Antibody substitutions against a Balneolaceae MIP18 family-like domain-containing protein

The starting design was this antibody Fv: VH: QVQLVQSGAEVKKPGASVKVSCKAFGYTFTKSLIHWVRQAPGQGLEWVGWIFPLNGVAKYAQKFQGRVTMTRDTSISTAYMELSRLRSDDTAVYYCARDVLSHRSPNLDVWGQGTMVTVSS VL: DIQMTQSPSSVSASVGDRVTIACRASQDISNRLNWYQQRPGKAPQLLIYAASTLQSGVPSRFSGSGSGTDFTLTINSLQPEDFATYYCQQAWDRRVTFGGGTKLEIK

Its target was a MIP18 family-like domain-containing protein from Balneolaceae: MDSTPIDRRTIVRQLRDVIDPELGVNIVDLGLVYNILIGDDKVVLEYTVTTPGCPMRRYLQQEIEKALESIEEIDNYEAKIVWEPEWNVDMIKDDVEFFAHPPPQQRV

Computed backbone of the complex, before any changes:
């Protein structure tokens, strides 16, 4: 057992440092992170953007990659943009207080 | 029903400032953008900028950068646009409009009634 | 910024006529093009989005087509209430821009 366990909450915390350049909100609170798939040999992040035509998609991809690379336990990753379900404003997290004080035992 | 209601007409002298309000009804104010669009008499539509009421982040058209400030008060579901150093070619009707944030937007689906701002010496 | 060019700037037409209005974007915007109708003294109203999808409540005599850079609004069998000014708007990014407008007048 040479692999280090990867904590989903560590990934979520790092992704909260990634700011959508258009709306100025982190991508977790915007509801842009759809899935964090932690496999035996790599982590797959499925995410989206608020507007498919947004010229800042490449910038956002790069910032996500930097966030994943900063996690020592992640040896291999894939960050891929997905389009289903279609993003809309109701996916923004409902309660600022909820994100300011996440439960200690909350699972993603 | 979803509605945007704007403040009344304003008459200003060159060099003054004007602050127009836009009160939202019937939807969650913090979960959309509010755009400001103006129209000089007999002219077309000109985008001024937008504000995101959730956090107050705003983006302005280059033409207005440095003269426009967009703010909001989420406690009363109201957006504001302030335009400073007014000149006669700022005479226009100023509209606020809702942009429901989605993959399919920006669609300006609900508009305020407009606020006439007249700048004259 | 994405510039939108509308033509013609005005059209004179009669009730029952078919009218076509063109809009050209300065870059490829896919199908991200909206149309608005503005009656005299009123705020604009969303008519068509995504180039060809009618907003709820819009009569079927209105249609939109195009993609990329060239778009068309068509009004079949004009009614008296259709005499208004029409604007296209790019919906490619949220720094929206409008065409110069097309005023549709009764002949």
């Amino acid at each position: 057992m040479d692999s280090t366990p990867i904590d989903r909450r560590t990934i979520v915390r790092q992704l909260r440092d990634v700011i959508d350049p258009e709306l100025g909100v982190n991508i977790v609170d915007l509801g842009l992170v759809y899935n964090i798939l932690i496999g035996d040999d790599k982590v797959v992040l499925e995410y989206t953007v608020t507007t498919p035509g947004c010229p800042m998609r490449r910038y956002l991809q790069q910032e996500i990659e930097k966030a994943l690379e900063s996690i020592e336990e992640i040896d291999n990753y894939e960050a891929k943009i997905v389009w289903e379900p279609e993003w809309n404003v109701d996916m923004i997290k409902d309660d600022v207080e909820f994100f300011a004080h996440p439960p200690p035992q909350q699972r993603v | 029903q979803v509605q945007l209601v704007q403040s009344g007409a304003e008459v200003k002298k060159p060099g003054a400032s004007v602050k127009v309000s836009c009160k939202a009804f019937g939807y969650t104010f913090t979960k959309s953008l509010i755009h400001w669009v103006r129209q000089a008499p007999g002219q077309g539509l000109e985008w001024v900028g937008w504000i995101f009421p959730l956090n107050g982040v705003a983006k302005y058209a280059q033409k207005f950068q440095g003269r426009v400030t967009m703010t909001r008060d989420t406690s009363i579901s109201t957006a504001y646009m302030e335009l400073s150093r007014l000149r006669s070619d700022d005479t226009a009707v100023y509209y606020c409009a809702r942009d429901v944030l989605s993959h399919r937007s920006p669609n300006l689906d609900v508009w305020g009634q407009g606020t006439m701002v007249t700048v004259s010496s | 910024d994405i510039q939108m060019t509308q033509s013609p700037s005005s059209v004179s037409a009669s009730v029952g006529d078919r009218v076509t209005i063109a809009c050209r974007a300065s870059q490829d915007i896919s199908n991200r093009l909206n149309w608005y109708q503005q009656r005299p003294g009123k705020a604009p109203q969303l008519l068509i989005y995504a180039a060809s999808t009618l907003q709820s409540g819009v009569p079927s005599r209105f249609s939109g087509s195009g993609s990329g850079t060239d778009f068309t609004l068509t009004i079949n069998s004009l009614q008296p209430e259709d005499f208004a000014t029409y604007y296209c708007q790019q919906a490619w990014d949220r720094r929206v821009t409008f065409g110069g407008g097309t005023k549709l007048e009764i002949k």

All structures and binding changes here were computed, not observed. Numbering is sequential along each chain, and residues not marked heavy or light belong to the target.

Heavy Leu33, Trp50 and Phe52 gathered around the target's Leu23. In CDR-H3, heavy Leu101 paired backbones with Val89, while heavy His103 reached among Thr48, Trp83 and Trp87. Light Trp92 rested on Gly53. Each trial modified the best design so far, called the template.

1. Heavy Asn55Tyr and Ser102Leu replaced, respectively, a hydrogen-bond partner of the Leu23 and Gly24 backbone and a contact with Asn88. On the matter of this pair, predicted binding suffered. The pose shifted, and the tyrosine lay against Val25, probably a poor exchange for hydrogen bonding.

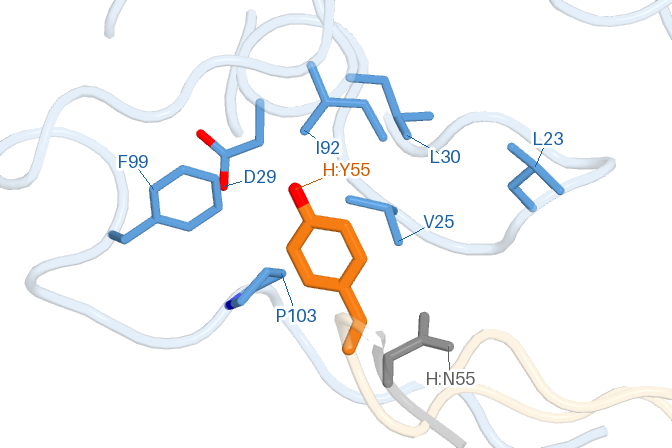
Heavy Asn55Tyr is shown with target Leu23 and Val25, the old side chain gray, the new orange and the target blue. The close-ups each come from a single predicted structure, whose polar contacts are dashed; the text follows the consensus of the predictions, so the two can differ.

2. Heavy Lys31Leu removed a salt bridge to Asp94, and heavy Leu33Phe enlarged a residue touching Leu23. Carrying both, the binder was predicted to attach far less firmly. No reliable pose emerged, so contacts could not explain why.

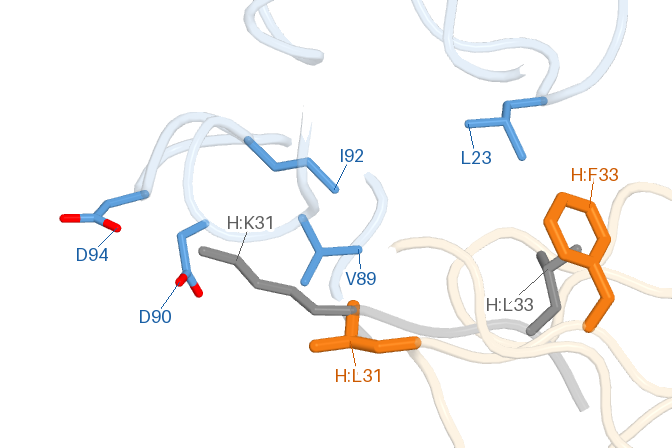
Heavy Lys31Leu and Leu33Phe with target Leu23 and Asp94.

3. Heavy Lys31Arg and Val100Ala changed the lysine contacting Val89, Ile92 and Asp94, and a valine grazing Val89. With these in place, predicted binding rose, and both entered the template. The new arginine hydrogen-bonded to Val89's backbone. The pose shifted, and heavy Arg104 took over from heavy His103 at Thr48, Val49 and Thr50, a rearrangement that may explain the gain.

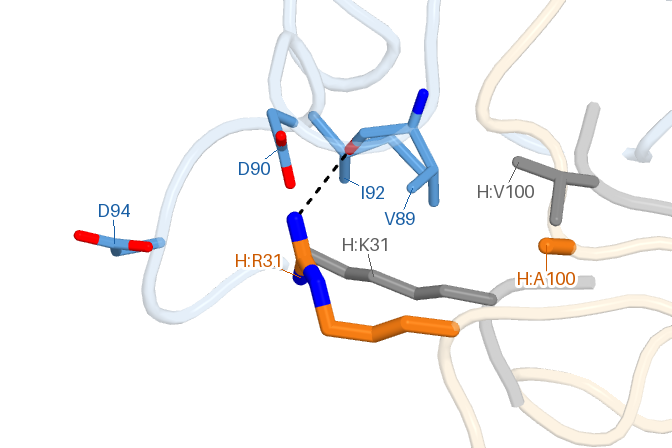
Heavy Lys31Arg and Val100Ala with target Val89 and Asp94.

4. Heavy Lys59Phe, heavy Leu101Val and light Asp93Phe altered contacts with Pro21 and Glu22, with Trp87 and Val89, and faintly with Gly53. In this variant, the modelled hold was much weaker. The light-chain phenylalanine met Gly53 and Pro55, but the other found no stable partner, and the valine lost the backbone pairing with Val89. Either loss could have mattered.

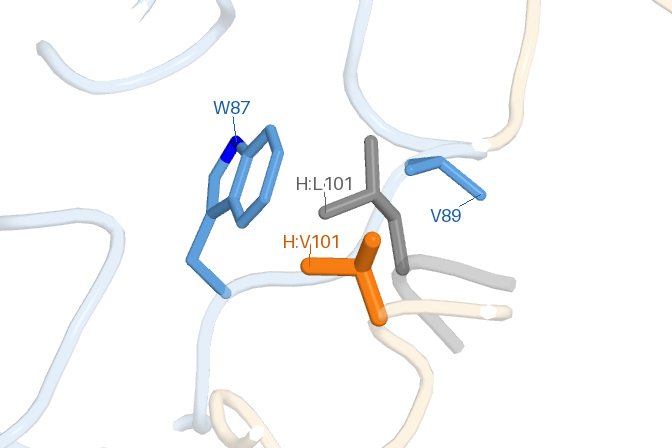
Heavy Leu101Val with target Trp87 and Val89.

5. Heavy Phe52Leu removed a ring from Leu23, while heavy Ala100Pro and light Asp93Asn changed residues skimming Val89 and Gly53. As for this combination, predicted binding suffered greatly. The leucine still touched Leu23 and contacts changed little, leaving the cause unclear, though proline may have strained CDR-H3.

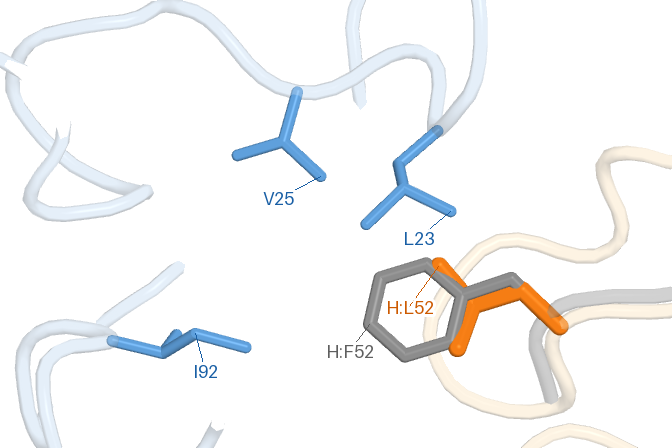
Heavy Phe52Leu with target Leu23, Val25 and Ile92.

6. Light Arg94Glu and Arg95His replaced one arginine hydrogen-bonded to Thr50's backbone and another without a stable partner. Carrying them, the binder was expected to attach much less firmly. The glutamate sat beside Glu22, suggesting repulsion between like charges.

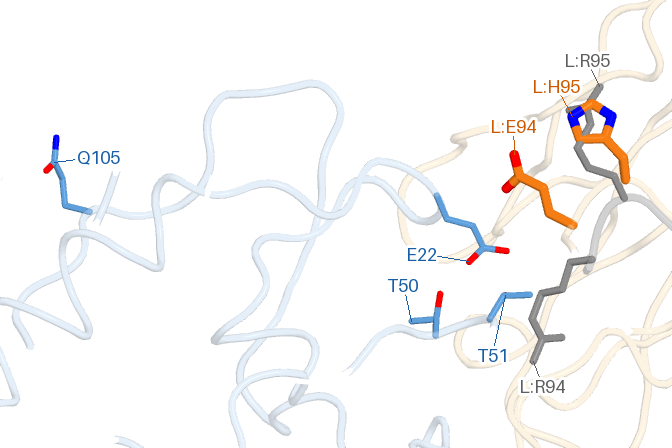
Light Arg94Glu and Arg95His with target Glu22 and Thr50.

7. Heavy Ala58Tyr changed a noncontacting residue, light Asp93Ser one grazing Gly53, and light Arg94Tyr the partner of Thr50's backbone. With all three in place, computed binding fell sharply. Light Tyr94 kept that hydrogen bond, but heavy Lys59 left Glu22 and heavy Arg104 lost its backbone bond to Glu86, possibly contributing to the fall.

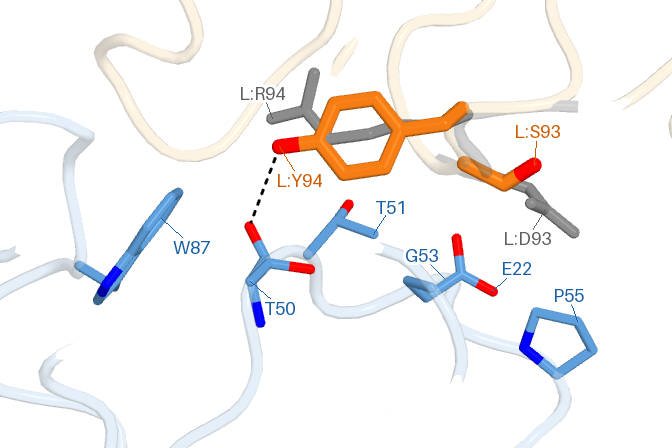
Light Arg94Tyr and Asp93Ser with target Thr50, Thr51 and Gly53.

8. Heavy Arg104Lys replaced the arginine hydrogen-bonded to Thr48, Val49, Trp83 and Glu86, alongside light Asp93Asn near Gly53. In this variant, the predicted hold was weaker. The binder sat differently, its lysine forming a salt bridge with Asp29. Positive charge alone apparently could not preserve the arginine's network.

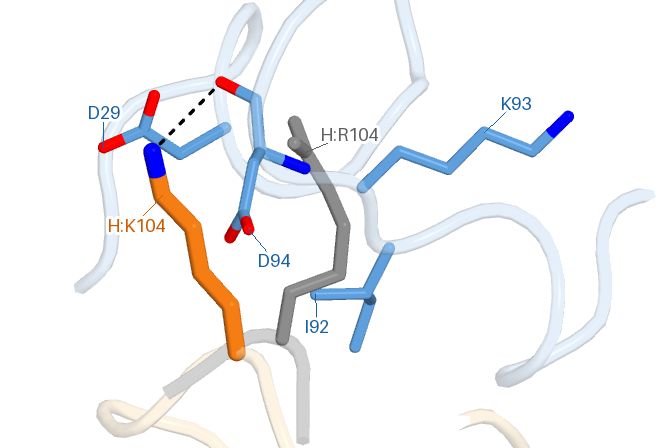
Heavy Arg104Lys with target Asp29 and Asp94, the old binder overlaid on the new pose.

9. Heavy Val57Phe enlarged a residue skimming Glu22 through Gly24, and light Arg94Tyr again replaced Thr50's partner. On the matter of these two, modelled binding suffered. Both rings lay against Glu22 and Leu23, but heavy Lys59 lost Glu22 and heavy Arg104 its bond to Val49. The added packing perhaps cost better interactions.

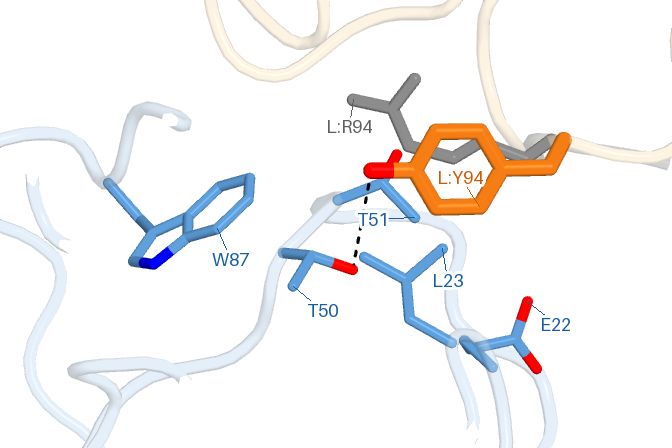
Light Arg94Tyr with target Glu22, Leu23 and Thr50.

10. Heavy Leu101Met, Arg104His and Ser105Ala changed residues lying on Trp87 and Val89, bonding to Thr48 and Val49, and brushing Pro52. Carrying these, the binder was predicted to attach about as firmly, and the template stayed. Methionine kept the leucine's contacts and histidine still bonded to Thr48 and Val49, which likely made them adequate stand-ins.

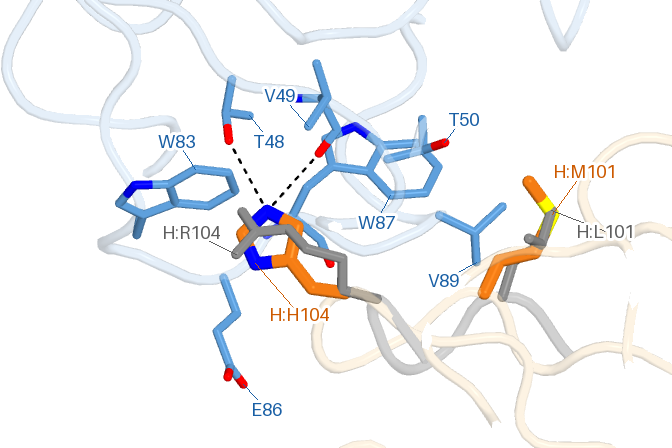
Heavy Arg104His and Leu101Met with target Thr48, Trp87 and Val89.

11. Heavy Leu101Trp enlarged the residue on Trp87 and Val89, and light Arg94Thr shortened Thr50's partner. With both in place, predicted binding fell steeply. Threonine hydrogen-bonded to Glu22. Tryptophan touched more of the target but lost the backbone pairing with Val89, suggesting that its bulk displaced the loop.

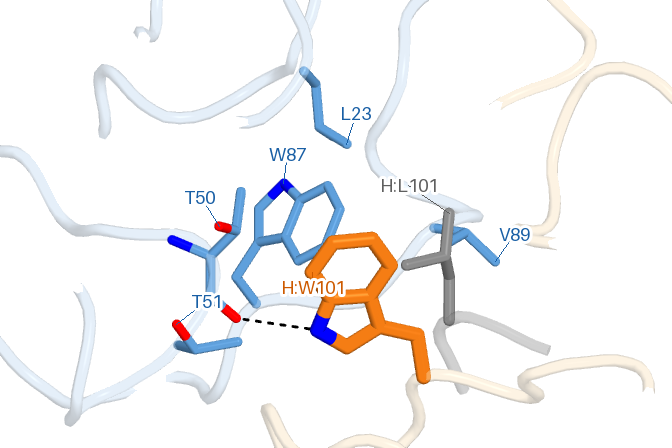
Heavy Leu101Trp with target Leu23, Trp87 and Val89.

12. Heavy Leu33Arg, Ala58Val and Lys59Asn changed a Leu23 contact, a noncontacting residue and a partner of Pro21 and Glu22. In this variant, the computed hold was far weaker. The pose was uncertain, so a penalty for placing charge against hydrophobic Leu23 remained only a guess.

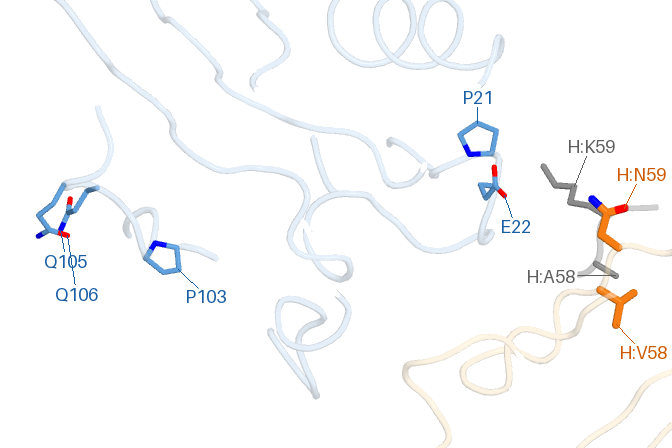
Heavy Lys59Asn and Ala58Val with target Pro21 and Glu22.

13. Light Trp92Leu removed a ring from Pro52 and Gly53, accompanied by neighboring light Asp93Gln and, off the interface, heavy Ala58Asp. As for this set, predicted binding suffered badly. The binder adopted another pose in which none of the three made lasting contact. The ring may have helped seat the light chain.

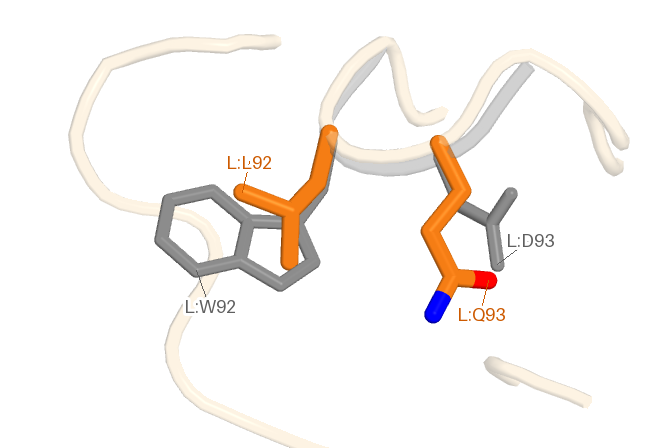
Light Trp92Leu and Asp93Gln, with the old binder overlaid on the new pose.

14. Heavy Trp50Lys and Phe52Val replaced two rings on Leu23, the first also touching Glu22. Carrying both, the binder was expected to attach less firmly. Valine still reached Leu23, but lysine only grazed Glu22, probably leaving Leu23 less well covered with no salt bridge in return.

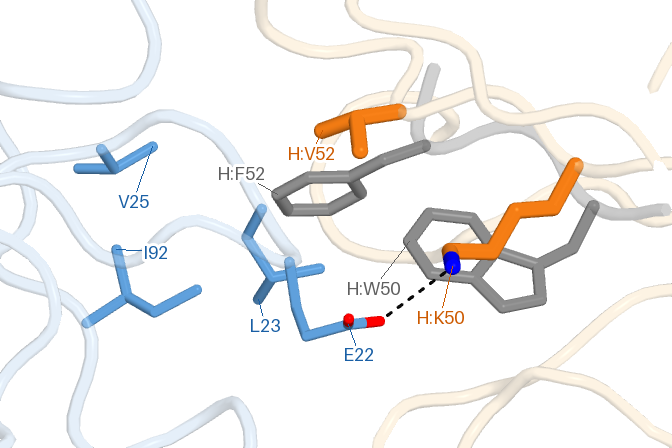
Heavy Phe52Val and Trp50Lys with target Glu22 and Leu23.

15. Heavy Leu101Met and His103Gly changed the leucine on Trp87 and Val89 and a histidine now merely brushing Glu86 and Trp87. With them in place, modelled binding rose, and both joined the template. Methionine preserved the backbone pairing, while heavy Arg104 gained packing against Trp83 and Trp87 and a salt bridge to Glu86. Glycine plausibly gave it room, though that substitution was never tested alone.

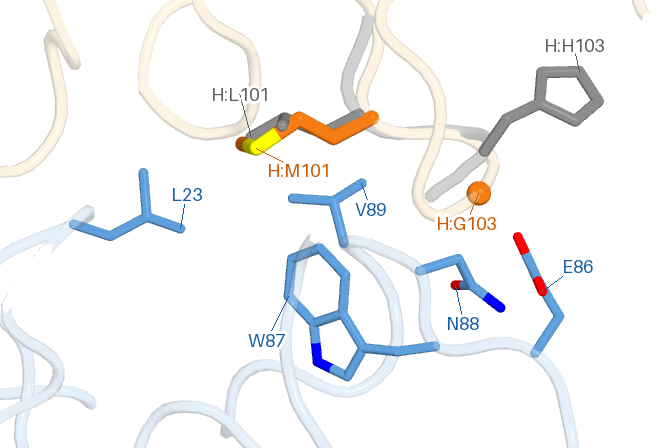
Heavy Leu101Met and His103Gly with target Glu86, Trp87 and Val89.

16. Heavy Arg104Gln replaced that salt-bridging arginine, heavy Pro106Val a noncontacting proline, and light Arg94Tyr a partner of Thr50 and Thr51. In this variant, the predicted hold was stronger, and it became the template. Glutamine kept the Thr48 and Val49 bonds and paired backbones with Trp87. Tyrosine hydrogen-bonded to Thr50 and spread across Glu22, Leu23 and Thr51. Since it also appeared in weaker variants, any benefit probably depended on the surrounding residues.

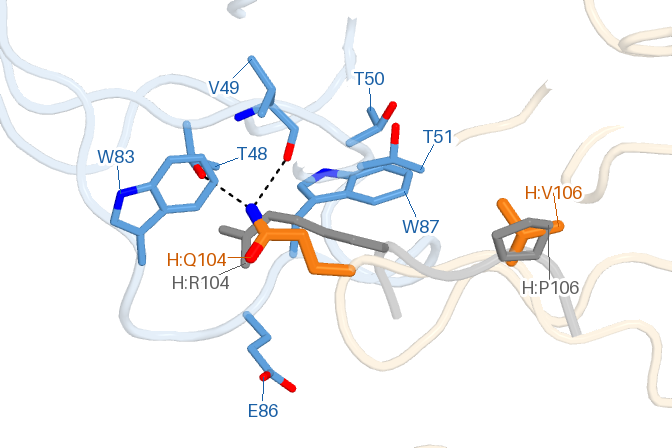
Heavy Arg104Gln and Pro106Val with target Thr48, Val49 and Trp87.

17. Heavy Ser102Pro and Gly103Ala changed residues lightly touching the stretch from Glu86 to Asn88. On the matter of this pair, computed binding suffered severely. Both new residues still only grazed the target, and heavy Gln104 lost contact with Thr51. Contacts explained little, but both substitutions restrict the backbone, which may have needed its freedom.

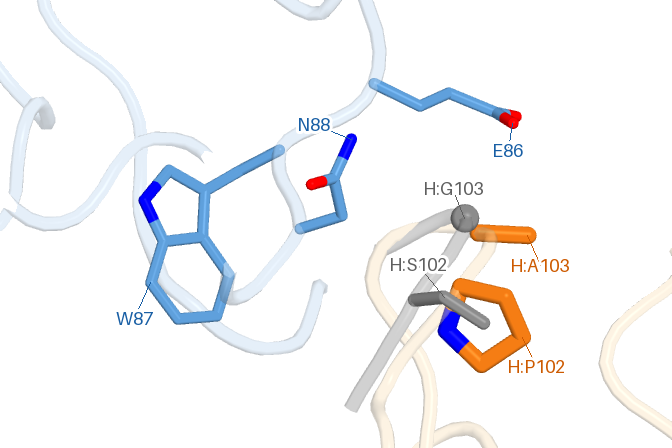
Heavy Gly103Ala and Ser102Pro with target Glu86, Trp87 and Asn88.

18. Heavy Gln104Gly removed the side chain bonded to Thr48 and Val49, while light Arg32Tyr replaced a salt-bridge partner of Glu86. Carrying these, the binder was predicted to attach far less firmly. Glycine kept only the backbone pairing with Trp87, and tyrosine offered Glu86 a hydrogen bond. The emptied site and the lost charge were both plausible causes.

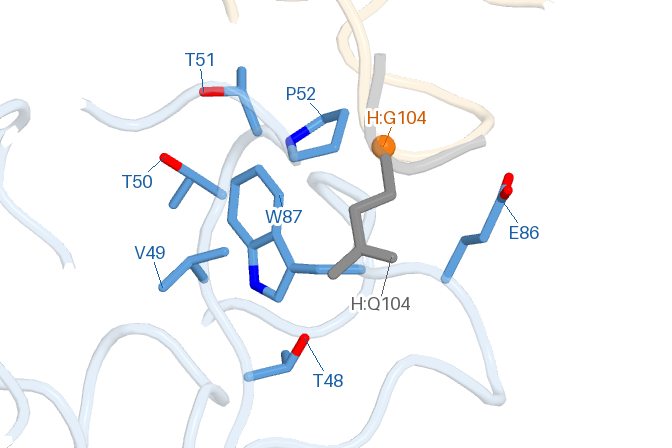
Heavy Gln104Gly with target Thr48, Val49 and Trp87.

The best design came from trial 16 and was predicted to bind far better than the start. It carried heavy Lys31Arg, Val100Ala, Leu101Met, His103Gly, Arg104Gln and Pro106Val, plus light Arg94Tyr.

Its sequence was: VH: QVQLVQSGAEVKKPGASVKVSCKAFGYTFTRSLIHWVRQAPGQGLEWVGWIFPLNGVAKYAQKFQGRVTMTRDTSISTAYMELSRLRSDDTAVYYCARDAMSGQSVNLDVWGQGTMVTVSS VL: DIQMTQSPSSVSASVGDRVTIACRASQDISNRLNWYQQRPGKAPQLLIYAASTLQSGVPSRFSGSGSGTDFTLTINSLQPEDFATYYCQQAWDYRVTFGGGTKLEIK

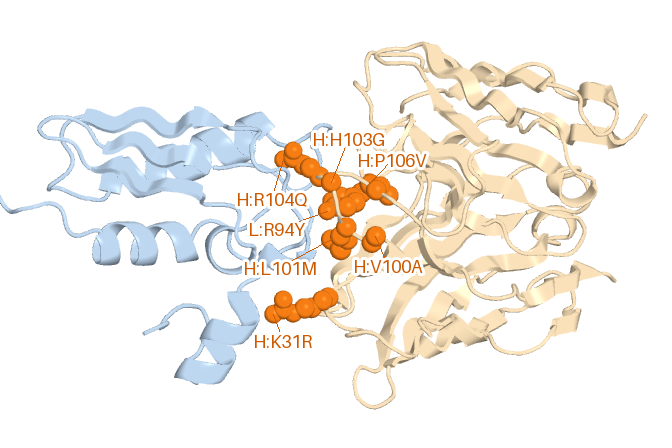
The final complex, with the target pale blue, the binder pale orange and side chains that differ from the start as orange spheres.

The predictions favored an interface centered on CDR-H3. Heavy position 104 called for a side chain that could hydrogen-bond to Thr48 and Val49, as glutamine, arginine and histidine did, with no requirement for charge. Leucine or methionine at heavy 101 preserved backbone pairing with Val89, and small, flexible residues suited heavy 102 and 103.

Around that center, they favored hydrophobic cover for Leu23 from heavy 33, 50 and 52, a hydrogen-bonding asparagine at heavy 55, and tryptophan at light 92 over Pro52 and Gly53. Positive residues at heavy 31 and light 32 complemented Asp94 and Glu86, and light 94 took arginine or, in the final setting, tyrosine. Although substitutions always came in groups, the predictions argued against an acid beside Glu22, proline at heavy 100 or 102, and bulk gained at the expense of backbone hydrogen bonds.